# A nanobody on a helix-and-strand face of a CRISPR-associated protein

## The covered surface

The surface that this nanobody covers combines greasy helix faces with the exposed backbone of a neighbouring strand, and polar and positively charged side chains lie around them. It belongs to a CRISPR-associated protein from Candidatus Lokiarchaeota archaeon; the chain shown may be one domain of it. All structures and binding outcomes here are computed, not measured: each effect on binding is a prediction, judged from modelled complexes and their interface scores.

Target sequence: MKIEITFTEPLLGTLSGNKEIAEDFIISKHPEGQSEEESEMHPDEELEGSSTIFARDGDKLMLWDYQFKGFFKEACEQMIYSGTMTQEELKKYRLTPYLYKKTIDKQIFVNPRKIYLELPEGAKPEFIERPLRGQTMKGERICLARSESVPARTKLRIEVSCLNKNLEKFIVQWLAYGALLGMGQWRTSGCGRFSYRIKK

Starting nanobody sequence: QVQLQESGGGLVQAGGSLRLSCAASAAGFIPEAMGWYRQAPGKERAAAAAAFKNGLTYAADSVKGRFTISRDNAKNTVYLQMNSLKPEDTAVYYCAALRGGYESTTYWGQGTQVTVSS

Predicted structure:
């Protein structure tokens, strides 16, 4: 199956990079005063956890084939836990909760292994920063999450092969999931939705 | 020419309920998926809930247990039952319909305002 994907929204990078957590945000969320424990935190350790990026081949932005398989696994998990398939159907395709990841890994191949991102003419990747609120034992904490993004109209092309051809109907279903809800790490906040076209 | 007709928005007090409906008219097909997105002032449009033709459903963590999506494929209509409404649910709610298959196309409604007063 030859598949062209055109993102209708920005796509965020998902690979670990240096995360940035602004020290000012951490301090401002502990208004009772800064303790010596808080002042002993090492900013570099917190900054290392705050960024996500795209993979690269030289200057070219790309996704790895396994990142696309990761998207298929997430869509498949939703299909399994929705209860829309019987246990007998899940066993028939080896898509049970225990087996579905292995089935996708062994039966479904995404090519090429380096999937280049085709940005619109003149566009460049940008970083998007967002405050994240979390609860800790010492109260609410705000961290600055930073993600590399590519704009809407960015394209990619893949070929998906199934050793079991009966799995192809699920590829179409999982693509429809991404078209409505987005691909990547699940961000429903206006990221990663796409249009797709499948050629025979 | 797929047209999405949204209804059921309005003003409601916190703790109240609303039911949104959206019909996909003149489609000539059963949409692969239909869903509800919301956009609060100053925020990006985000998925609230979706229902697929095969019965798969999605609900955002912020609305799980409070919002229930349902779908009537014979009428190409999706419903969103919104219970235990909170002021933070205030947004414009947009219906979306996906023509799936080998080429995707997404159709959007014009939006309906939901306002939850404290």
């Amino acid at each position: 199956m030859k598949i062209e994907i055109t993102f209708t929204e920005p796509l965020l990078g998902t690979l670990s990079g240096n995360k940035e957590i602004a020290e000012d945000f951490i301090i401002s969320k502990h208004p009772e005063g800064q303790s010596e424990e808080e002042s002993e935190m090492h900013p570099d350790e917190e900054l290392e956890g705050s960024s996500t990026i795209f993979a690269r081949d030289g200057d070219k932005l790309m996704l790895w084939d396994y990142q696309f398989k990761g998207f298929f696994k997430e869509a498949c998990e939703q299909m399994i836990y929705s209860g829309t398939m019987t246990q007998e159907e899940l066993k028939k395709y080896r898509l049970t909760p225990y087996l579905y990841k292995k089935t996708i890994d062994k039966q479904i191949f995404v090519n090429p292994r380096k999937i280049y991102l085709e940005l619109p003419e003149g566009a460049k990747p940008e970083f998007i920063e967002r405050p994240l609120r979390g609860q800790t034992m010492k109260g609410e904490r705000i961290c600055l999450a930073r993600s590399e993004s590519v704009p809407a109209r960015t394209k990619l092309r893949i070929e998906v092969s199934c050793l079991n051809k009966n799995l192809e109907k699920f590829i179409v279903q999982w693509l429809a999931y991404g078209a409505l809800l987005g691909m990547g790490q699940w961000r429903t906040s206006g990221c990663g939705r796409f249009s797709y076209r499948i050629k025979k | 020419q797929v047209q999405l007709q949204e209804s059921g928005g309005g003003l409601v007090q916190a703790g109240g309920s609303l039911r949104l409906s959206c019909a996909a008219s003149a489609a000539g097909f059963i949409p692969e998926a239909m869903g509800w997105y919301r956009q609060a002032p100053g925020k990006e449009r985000a998925a609230a809930a979706a229902a697929f033709k095969n019965g798969l459903t999605y609900a955002a963590d912020s609305v799980k247990g409070r919002f229930t999506i349902s779908r009537d494929n014979a009428k190409n209509t999706v419903y969103l039952q919104m219970n235990s409404l909170k002021p933070e649910d205030t947004a414009v709610y947009y219906c979306a319909a996906l023509r799936g298959g080998y080429e995707s196309t997404t159709y959007w409604g014009q939006g309906t305002q939901v306002t939850v007063s404290s």

Numbering runs sequentially along each chain and does not follow an antibody scheme. On the target, the helical part of the site includes Gln78, Ser82, Gln173, Tyr177, Leu180 and Leu181, and the strand part runs from Phe194 to Ile198. In the starting model, binder CDR2 lies on the helices, with Phe52 against target Tyr177, Leu180 and Leu181. Binder CDR3 pairs backbone to backbone with target Tyr196 and Ile198. The starting nanobody is the first reference, and each mutant is compared with the reference of its moment.

## CDR2 over the helices and CDR3 along the strand

The first mutant carries one substitution, N54Y, in CDR2. Probably, it leaves the binder binding the target less tightly, so the reference stays. Asn54 hydrogen-bonds to target Gln173, whereas Tyr54 only grazes Gln173 and Thr84. Nearby, binder Leu56 also loses its contact with target Ser82. The likely cost is a polar partner taken away from a polar glutamine, with little packing in return.

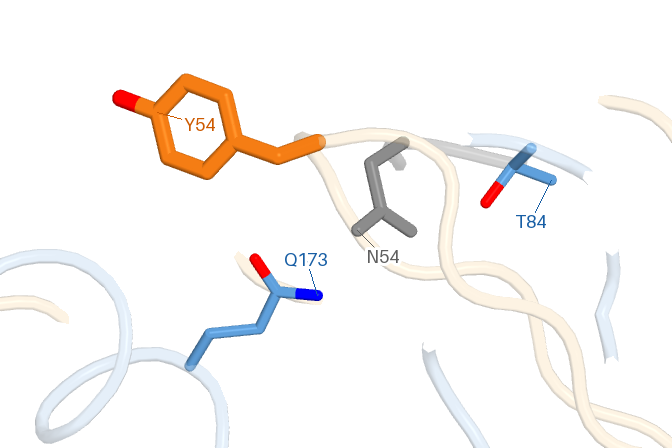
Close-up of N54Y, with the old side chain in gray, the new one in orange and target residues Thr84 and Gln173 in blue. Each close-up shows one of several predicted models, with close polar atoms joined by dashes; the text counts only contacts that most of the models share.

The next mutant pairs A33T in CDR1 with Y102V in CDR3. Its predicted affinity class is compromised, by a wide margin, and the reference is kept. Thr33 now packs on target Leu180, which Ala33 merely brushes. Val102 keeps the backbone pairing with target Ile198 but loses the tyrosine's side-chain packing there, and binder Glu103 gives up its salt bridge with target Arg197. Threonine's polar group against greasy Leu180 may be part of the cost, but the pair does not show which change matters.

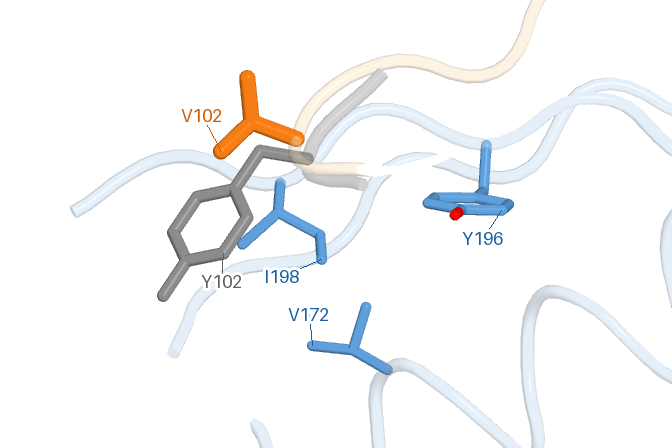
Close-up of Y102V, with target residues Val172, Tyr196 and Ile198.

F52Y in CDR2 and S104F in CDR3 come together in another mutant. Under this pair, the predicted affinity moves sharply downward, and the reference is unchanged. Before the change, Phe52 sits on target Tyr177, Leu180 and Leu181, while Ser104 bonds to the backbone of target Tyr196 and packs against it. The model of the mutant is too uncertain for its new contacts to be read. A bulky ring in place of small Ser104 could crowd the strand, though F52Y may contribute as well.

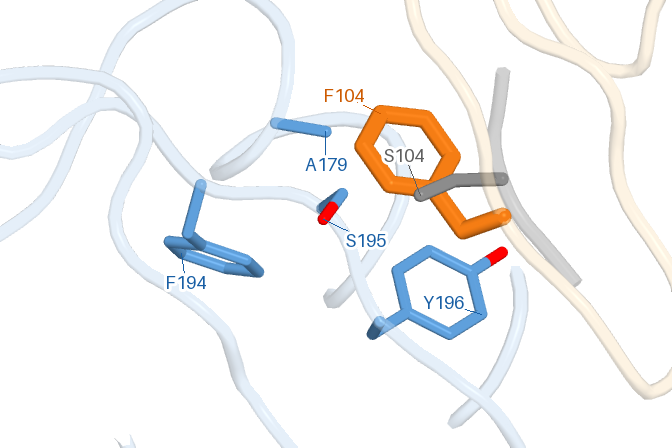
Close-up of S104F, with target residues Ala179, Phe194, Ser195 and Tyr196.

## The base of CDR3 and its neighbours

A96V is a single substitution at the start of CDR3. Put simply, it is predicted to make this binder stick to the target more tightly, and the mutant becomes the reference. Ala96 has no steady contact with the target, while Val96 packs on target Leu180. Binder Tyr37 loses its own packing on Leu180 in the exchange. The inference is that valine's extra greasy surface suits a leucine that alanine is too small to reach.

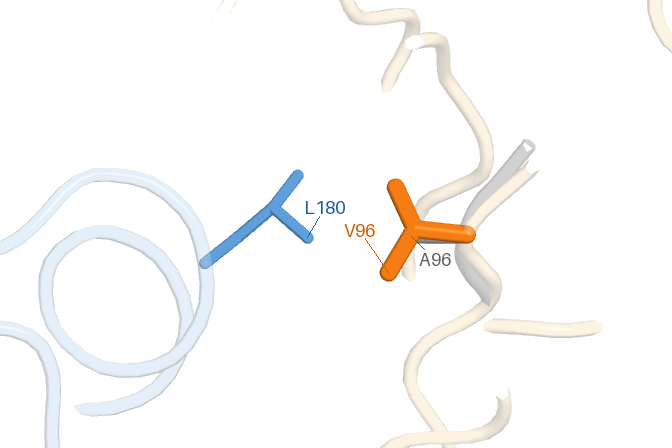
Close-up of A96V, with target residue Leu180.

The following mutant combines Y58R in CDR2 with G100A in CDR3. Engagement of the target by this variant wanes in the prediction, and the reference is retained. Tyr58 packs on target Leu181. Arg58 keeps that contact, adds packing on target Gln78 and Trp186, and hydrogen-bonds to target Tyr177. Ala100, like Gly100, makes only slight contact. More contacts therefore do not bring a better prediction; one possible reason is the cost of holding a charged side chain against greasy Leu181.

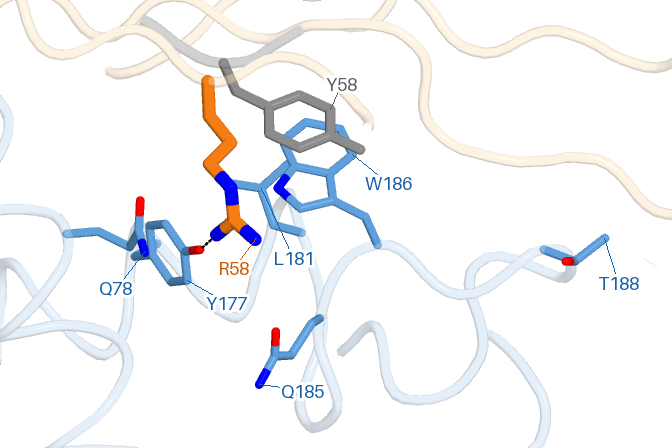
Close-up of Y58R, with target residues Gln78, Tyr177, Leu181, Gln185, Trp186 and Thr188.

A50R in CDR2 is joined by G100V in CDR3. If the binder is given both, it will likely bind the target much worse, so the reference is not replaced. Ala50 lightly touches target Leu180 and Leu181, and Gly100 lightly touches target Tyr196. The mutant's model is too unsure to show what replaces these contacts. A large, charged arginine is a plausible misfit beside two leucines, but G100V is not tested apart from it.

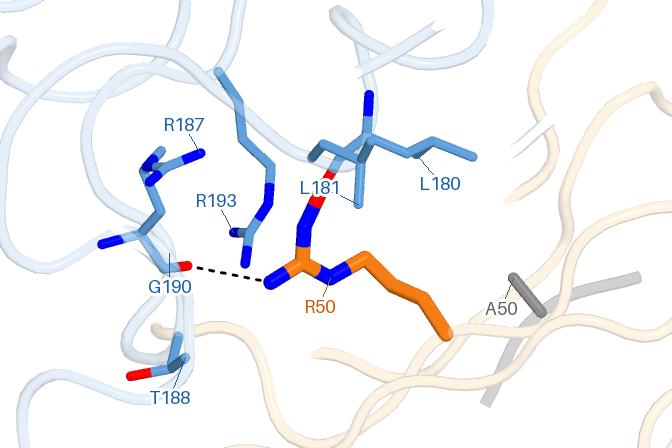
Close-up of A50R, with target residues Leu180, Leu181, Arg187, Thr188, Gly190 and Arg193.

## The CDR2 tip and the CDR3 strand pairing

N54Y returns, now on the reference that contains Val96 and together with T57I, also in CDR2. Probably, this pair leaves the binder binding the target more tightly, and the mutant is carried forward. Asn54 only grazes target Thr84 and Gln173 in this reference. Tyr54 packs on target Lys169 and Phe170, and its backbone hydrogen-bonds to Gln173. Thr57 has no steady contact, whereas Ile57 packs on target Ser82 and Thr84 and its backbone bonds to Gln78 and Ser82. Tyrosine's aromatic ring plausibly suits Phe170, a contact missing from the earlier N54Y mutant. Whether T57I or the changed background makes the difference is not resolved.

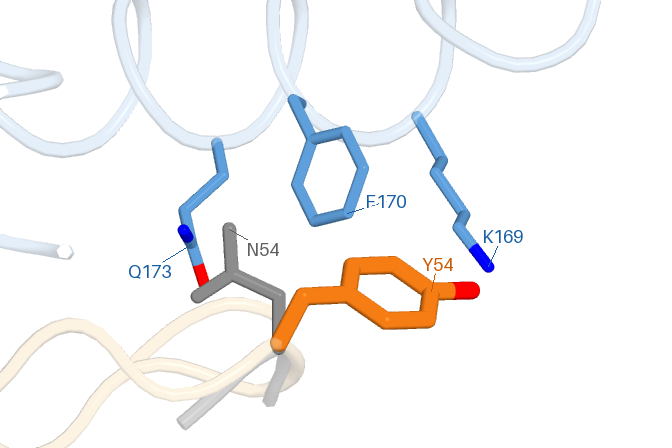
Close-up of N54Y, with the old binder laid onto the new pose and target residues Lys169, Phe170 and Gln173.

Y102P and S104G change two CDR3 positions along the target strand. The predicted affinity class is improved, and this mutant becomes the reference. Tyr102 gives up its packing on target Ile198 and Lys200, and Ser104 gives up its side-chain bond to the backbone of target Tyr196 and its packing there. Pro102 and Gly104 both keep their backbone pairing with the strand. Elsewhere, binder Leu98 gains packing on Tyr196, and the backbone of binder Leu56 bonds to target Gln173. These contacts do not fully explain the gain; perhaps the strand needs little more than backbone pairing at these two positions.

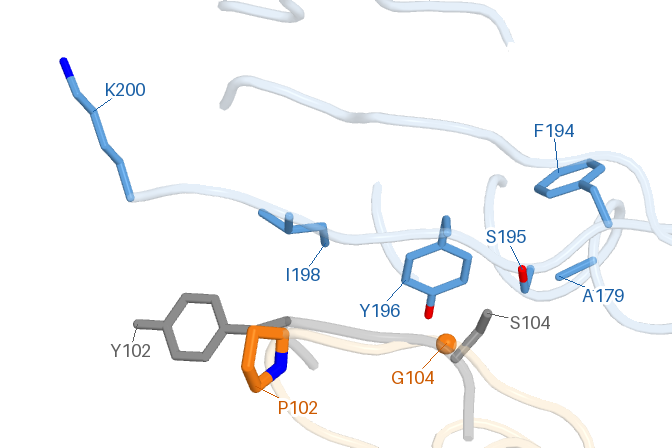
Close-up of Y102P and S104G, with target residues Ala179, Phe194, Ser195, Tyr196, Ile198 and Lys200.

## Around target Leu181 and Tyr196

Y58R is tried again, this time with E103D in CDR3. Under this pair, the predicted affinity moves far downward, and the reference holds. Arg58 again packs on target Leu181 and hydrogen-bonds to target Tyr177. Asp103 touches target Tyr196 only lightly and no longer reaches Arg197, which Glu103 just brushes. The whole pose shifts, and binder Phe52 loses its packing on target Gln173 and Leu181. As before, a charge held against Leu181 may be unfavourable, but E103D could share the blame.

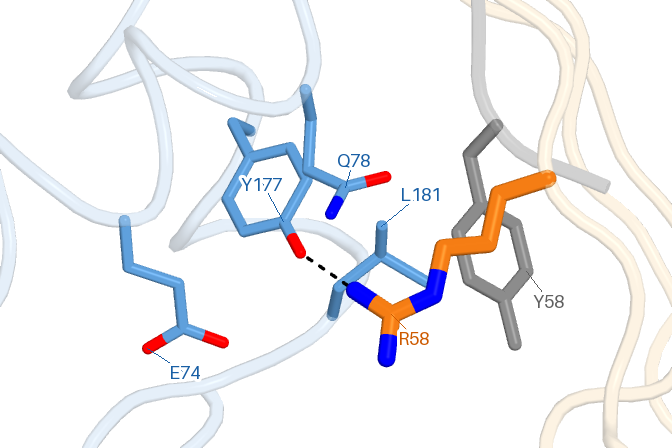
Close-up of Y58R, with target residues Glu74, Gln78, Tyr177 and Leu181.

L98V and T106D both fall in CDR3. Put simply, the pair is predicted to make this binder stick to the target less tightly, and the reference remains. Leu98 packs on target Ala176, Ala179 and Tyr196; Val98 keeps the alanines, loses Tyr196 and picks up Leu180. Asp106 forms a salt bridge with target Arg193, where Thr106 has only weak contacts with Ala179 and Leu180. Opposite charges make that bridge sensible, yet it does not rescue the prediction. Valine's smaller size may explain the lost tyrosine contact.

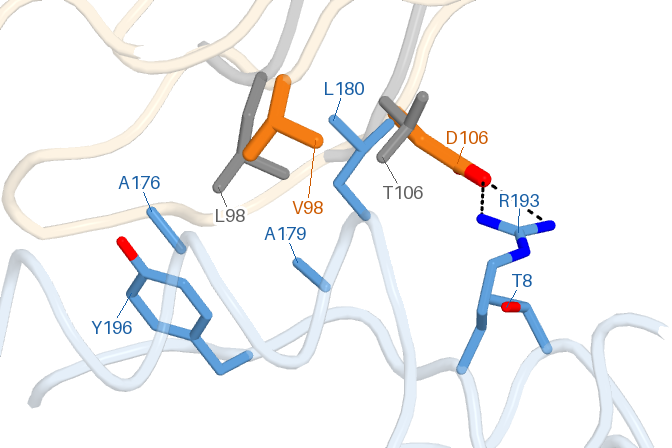
Close-up of L98V and T106D, with target residues Thr8, Ala176, Ala179, Leu180, Arg193 and Tyr196.

Y58L in CDR2 and L98H in CDR3 form the next mutant. Engagement of the target by this variant wanes strongly in the prediction, leaving the reference in place. Leu58 keeps target Leu181 and adds Tyr177. His98 still packs on target Ala176 and Tyr196, but exchanges Ala179 for Leu180. Binder Tyr37 loses its hydrogen bond to target Arg193, and binder Phe52 loses Gln173 and Leu181. Histidine is more polar than leucine and probably suits this greasy patch less well, though the separate effect of Y58L is unknown.

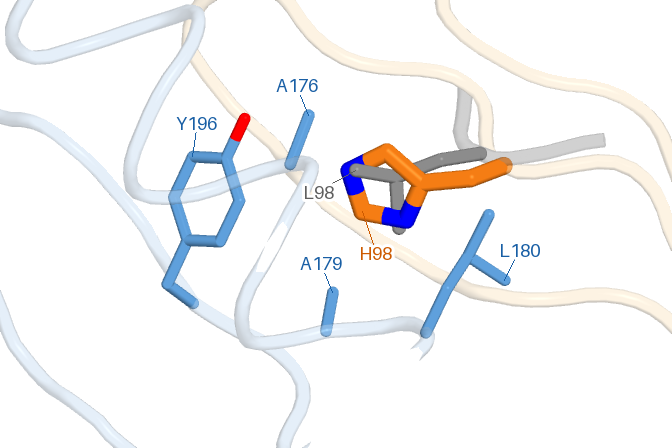
Close-up of L98H, with target residues Ala176, Ala179, Leu180 and Tyr196.

## The CDR2 turn and the edge of CDR1

Y54H in CDR2 is combined with P102D in CDR3. If the binder is given both, it will likely bind the target worse, and the reference does not change. Tyr54 packs on target Lys169 and Phe170, with a backbone bond to Gln173; His54 packs on Gln173 alone. Asp102 keeps the backbone pairing with target Ile198 and adds packing there. The backbone of binder Gly55, however, loses its bonds to target Thr84 and Gln173. Histidine's smaller ring may not cover the Lys169 and Phe170 patch as tyrosine does.

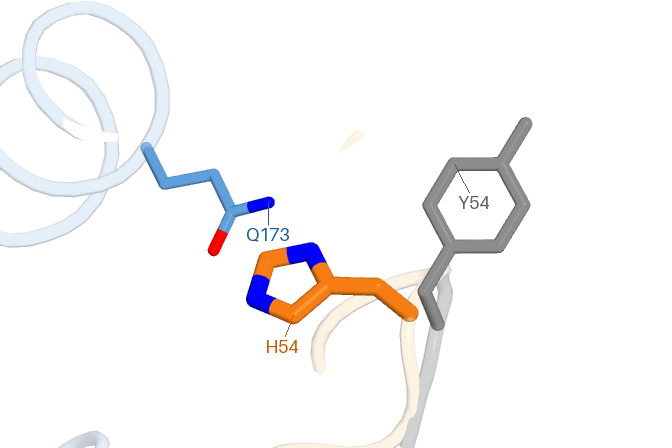
Close-up of Y54H, with the old binder laid onto the new pose and target residue Gln173.

E32M is a single substitution in CDR1. Probably, it leaves the binder binding the target about as tightly as before, so it is not carried forward. Glu32 packs on target Val172 and Ala176, while Met32 packs on Val172 and Gln173. Binder Tyr54 gains packing on Gln173, as the backbone of binder Leu56 loses its bond to that residue. The two side chains are similar in size, and the glutamate's charge has no evident partner there, which may be why the exchange is nearly neutral.

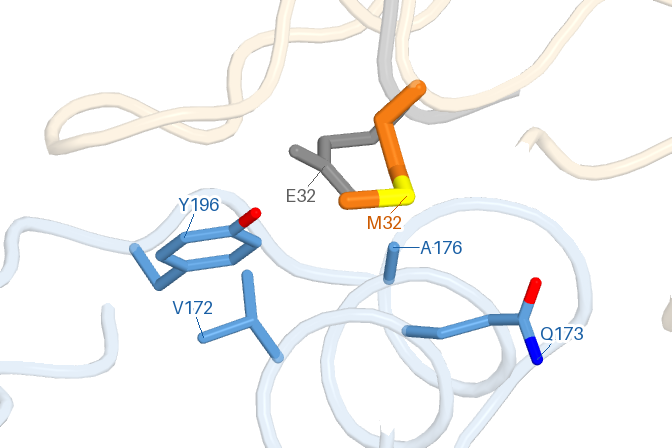
Close-up of E32M, with target residues Val172, Gln173, Ala176 and Tyr196.

Y54S in CDR2 accompanies G104S in CDR3. The predicted affinity class is compromised, and the reference persists. Ser54 only grazes target Thr84, so the packing on Lys169 and Phe170 disappears. Ser104 restores the side-chain bond to the backbone of target Tyr196 and the packing on that residue, while the backbone pairing continues. Serine is probably too small to replace the tyrosine ring, and the added strand contacts do not make up the difference.

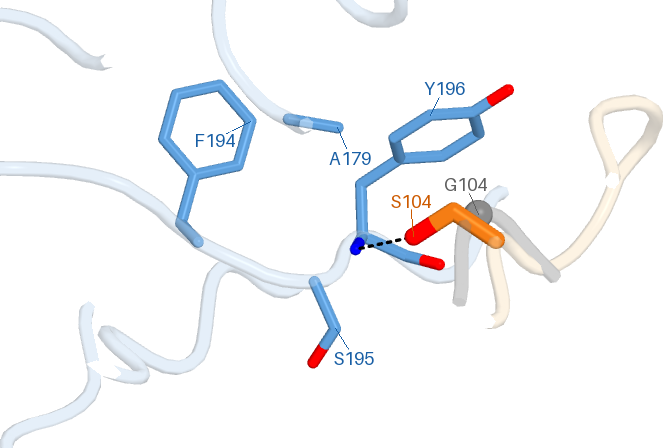
Close-up of G104S, with target residues Ala179, Phe194, Ser195 and Tyr196.

Y54E and G55P change neighbouring positions in CDR2. Under this pair, the predicted affinity moves far downward, and the reference is kept. Glu54 barely meets target Gln173 and shows no contact with Lys169, despite their opposite charges. Pro55 retains a backbone bond to target Thr84 and packs on Thr84 and Met85, but loses its bond to Gln173. Binder Phe52 also loses packing on Gln173 and Leu181. The missing aromatic ring at position 54 is a likely part of the cost, and G55P may add to it.

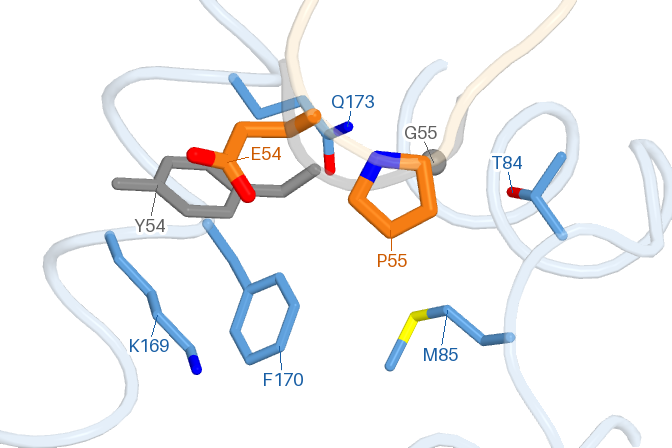
Close-up of Y54E and G55P, with target residues Thr84, Met85, Lys169, Phe170 and Gln173.

G55D changes that turn position alone. Put simply, it is predicted to make this binder stick to the target much less tightly, and the reference stands. Asp55 keeps the backbone bonds of Gly55 to target Thr84 and Gln173 and adds packing on Met85. Even so, neighbouring Tyr54 loses target Lys169 and Phe170, and the backbone of binder Leu56 loses its bond to Gln173. A charged side chain where glycine has none probably disturbs how the tyrosine settles.

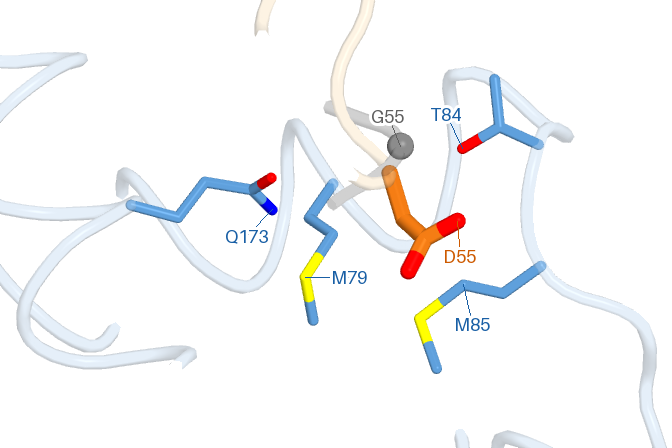
Close-up of G55D, with target residues Met79, Thr84, Met85 and Gln173.

## The final complex

The best design overall is the mutant that introduces Y102P and S104G on top of A96V, N54Y and T57I. It is predicted to bind far better than the starting nanobody, and its modelled interface is confident.

Final nanobody sequence: QVQLQESGGGLVQAGGSLRLSCAASAAGFIPEAMGWYRQAPGKERAAAAAAFKYGLIYAADSVKGRFTISRDNAKNTVYLQMNSLKPEDTAVYYCVALRGGPEGTTYWGQGTQVTVSS

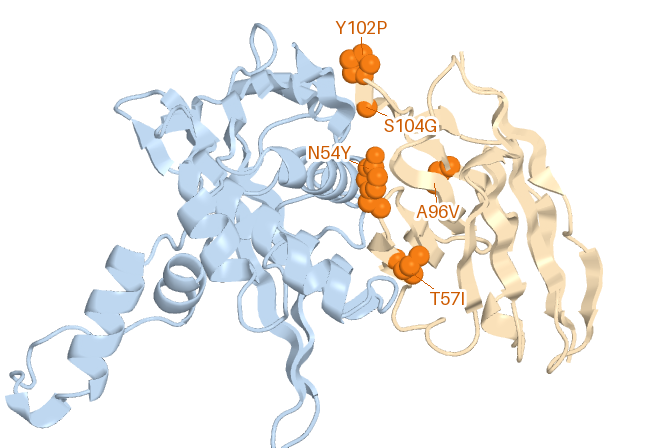
The whole final complex, with the target in pale blue, the binder in pale orange and the side chains that differ from the start as orange spheres.

## What this surface wants from a binder

The predictions favor a greasy core over the target helices. Valine at binder position 96 has the clearest support, because A96V is tested alone and gains packing on Leu180. Leucine at 98 spans Ala176, Ala179 and Tyr196; valine and histidine there appear only in weaker pairs. Phenylalanine at 52 covers much of the same helix face, but its one replacement gives no readable model.

At the CDR2 tip, the predictions favor tyrosine at 54 when it reaches Lys169 and Phe170. It does so alongside Val96 and Ile57, not in the starting background, and histidine, serine and glutamate all accompany losses. Glycine at 55 is best left alone: aspartate is harmful in the prediction even as a single change. Isoleucine at 57 is favored only as part of a pair.

Along the target strand, backbone pairing at 102 and 104 matters more, it seems, than side-chain contacts, and proline and glycine preserve it. Position 32 tolerates glutamate or methionine.

What the predictions advise against is charge beside the leucines, as with arginine at 50 or 58, and bulk at 100 or 104, although these cases all come from paired substitutions. They also caution against counting contacts: an added salt bridge or hydrogen bond does not necessarily help when the packing around it suffers.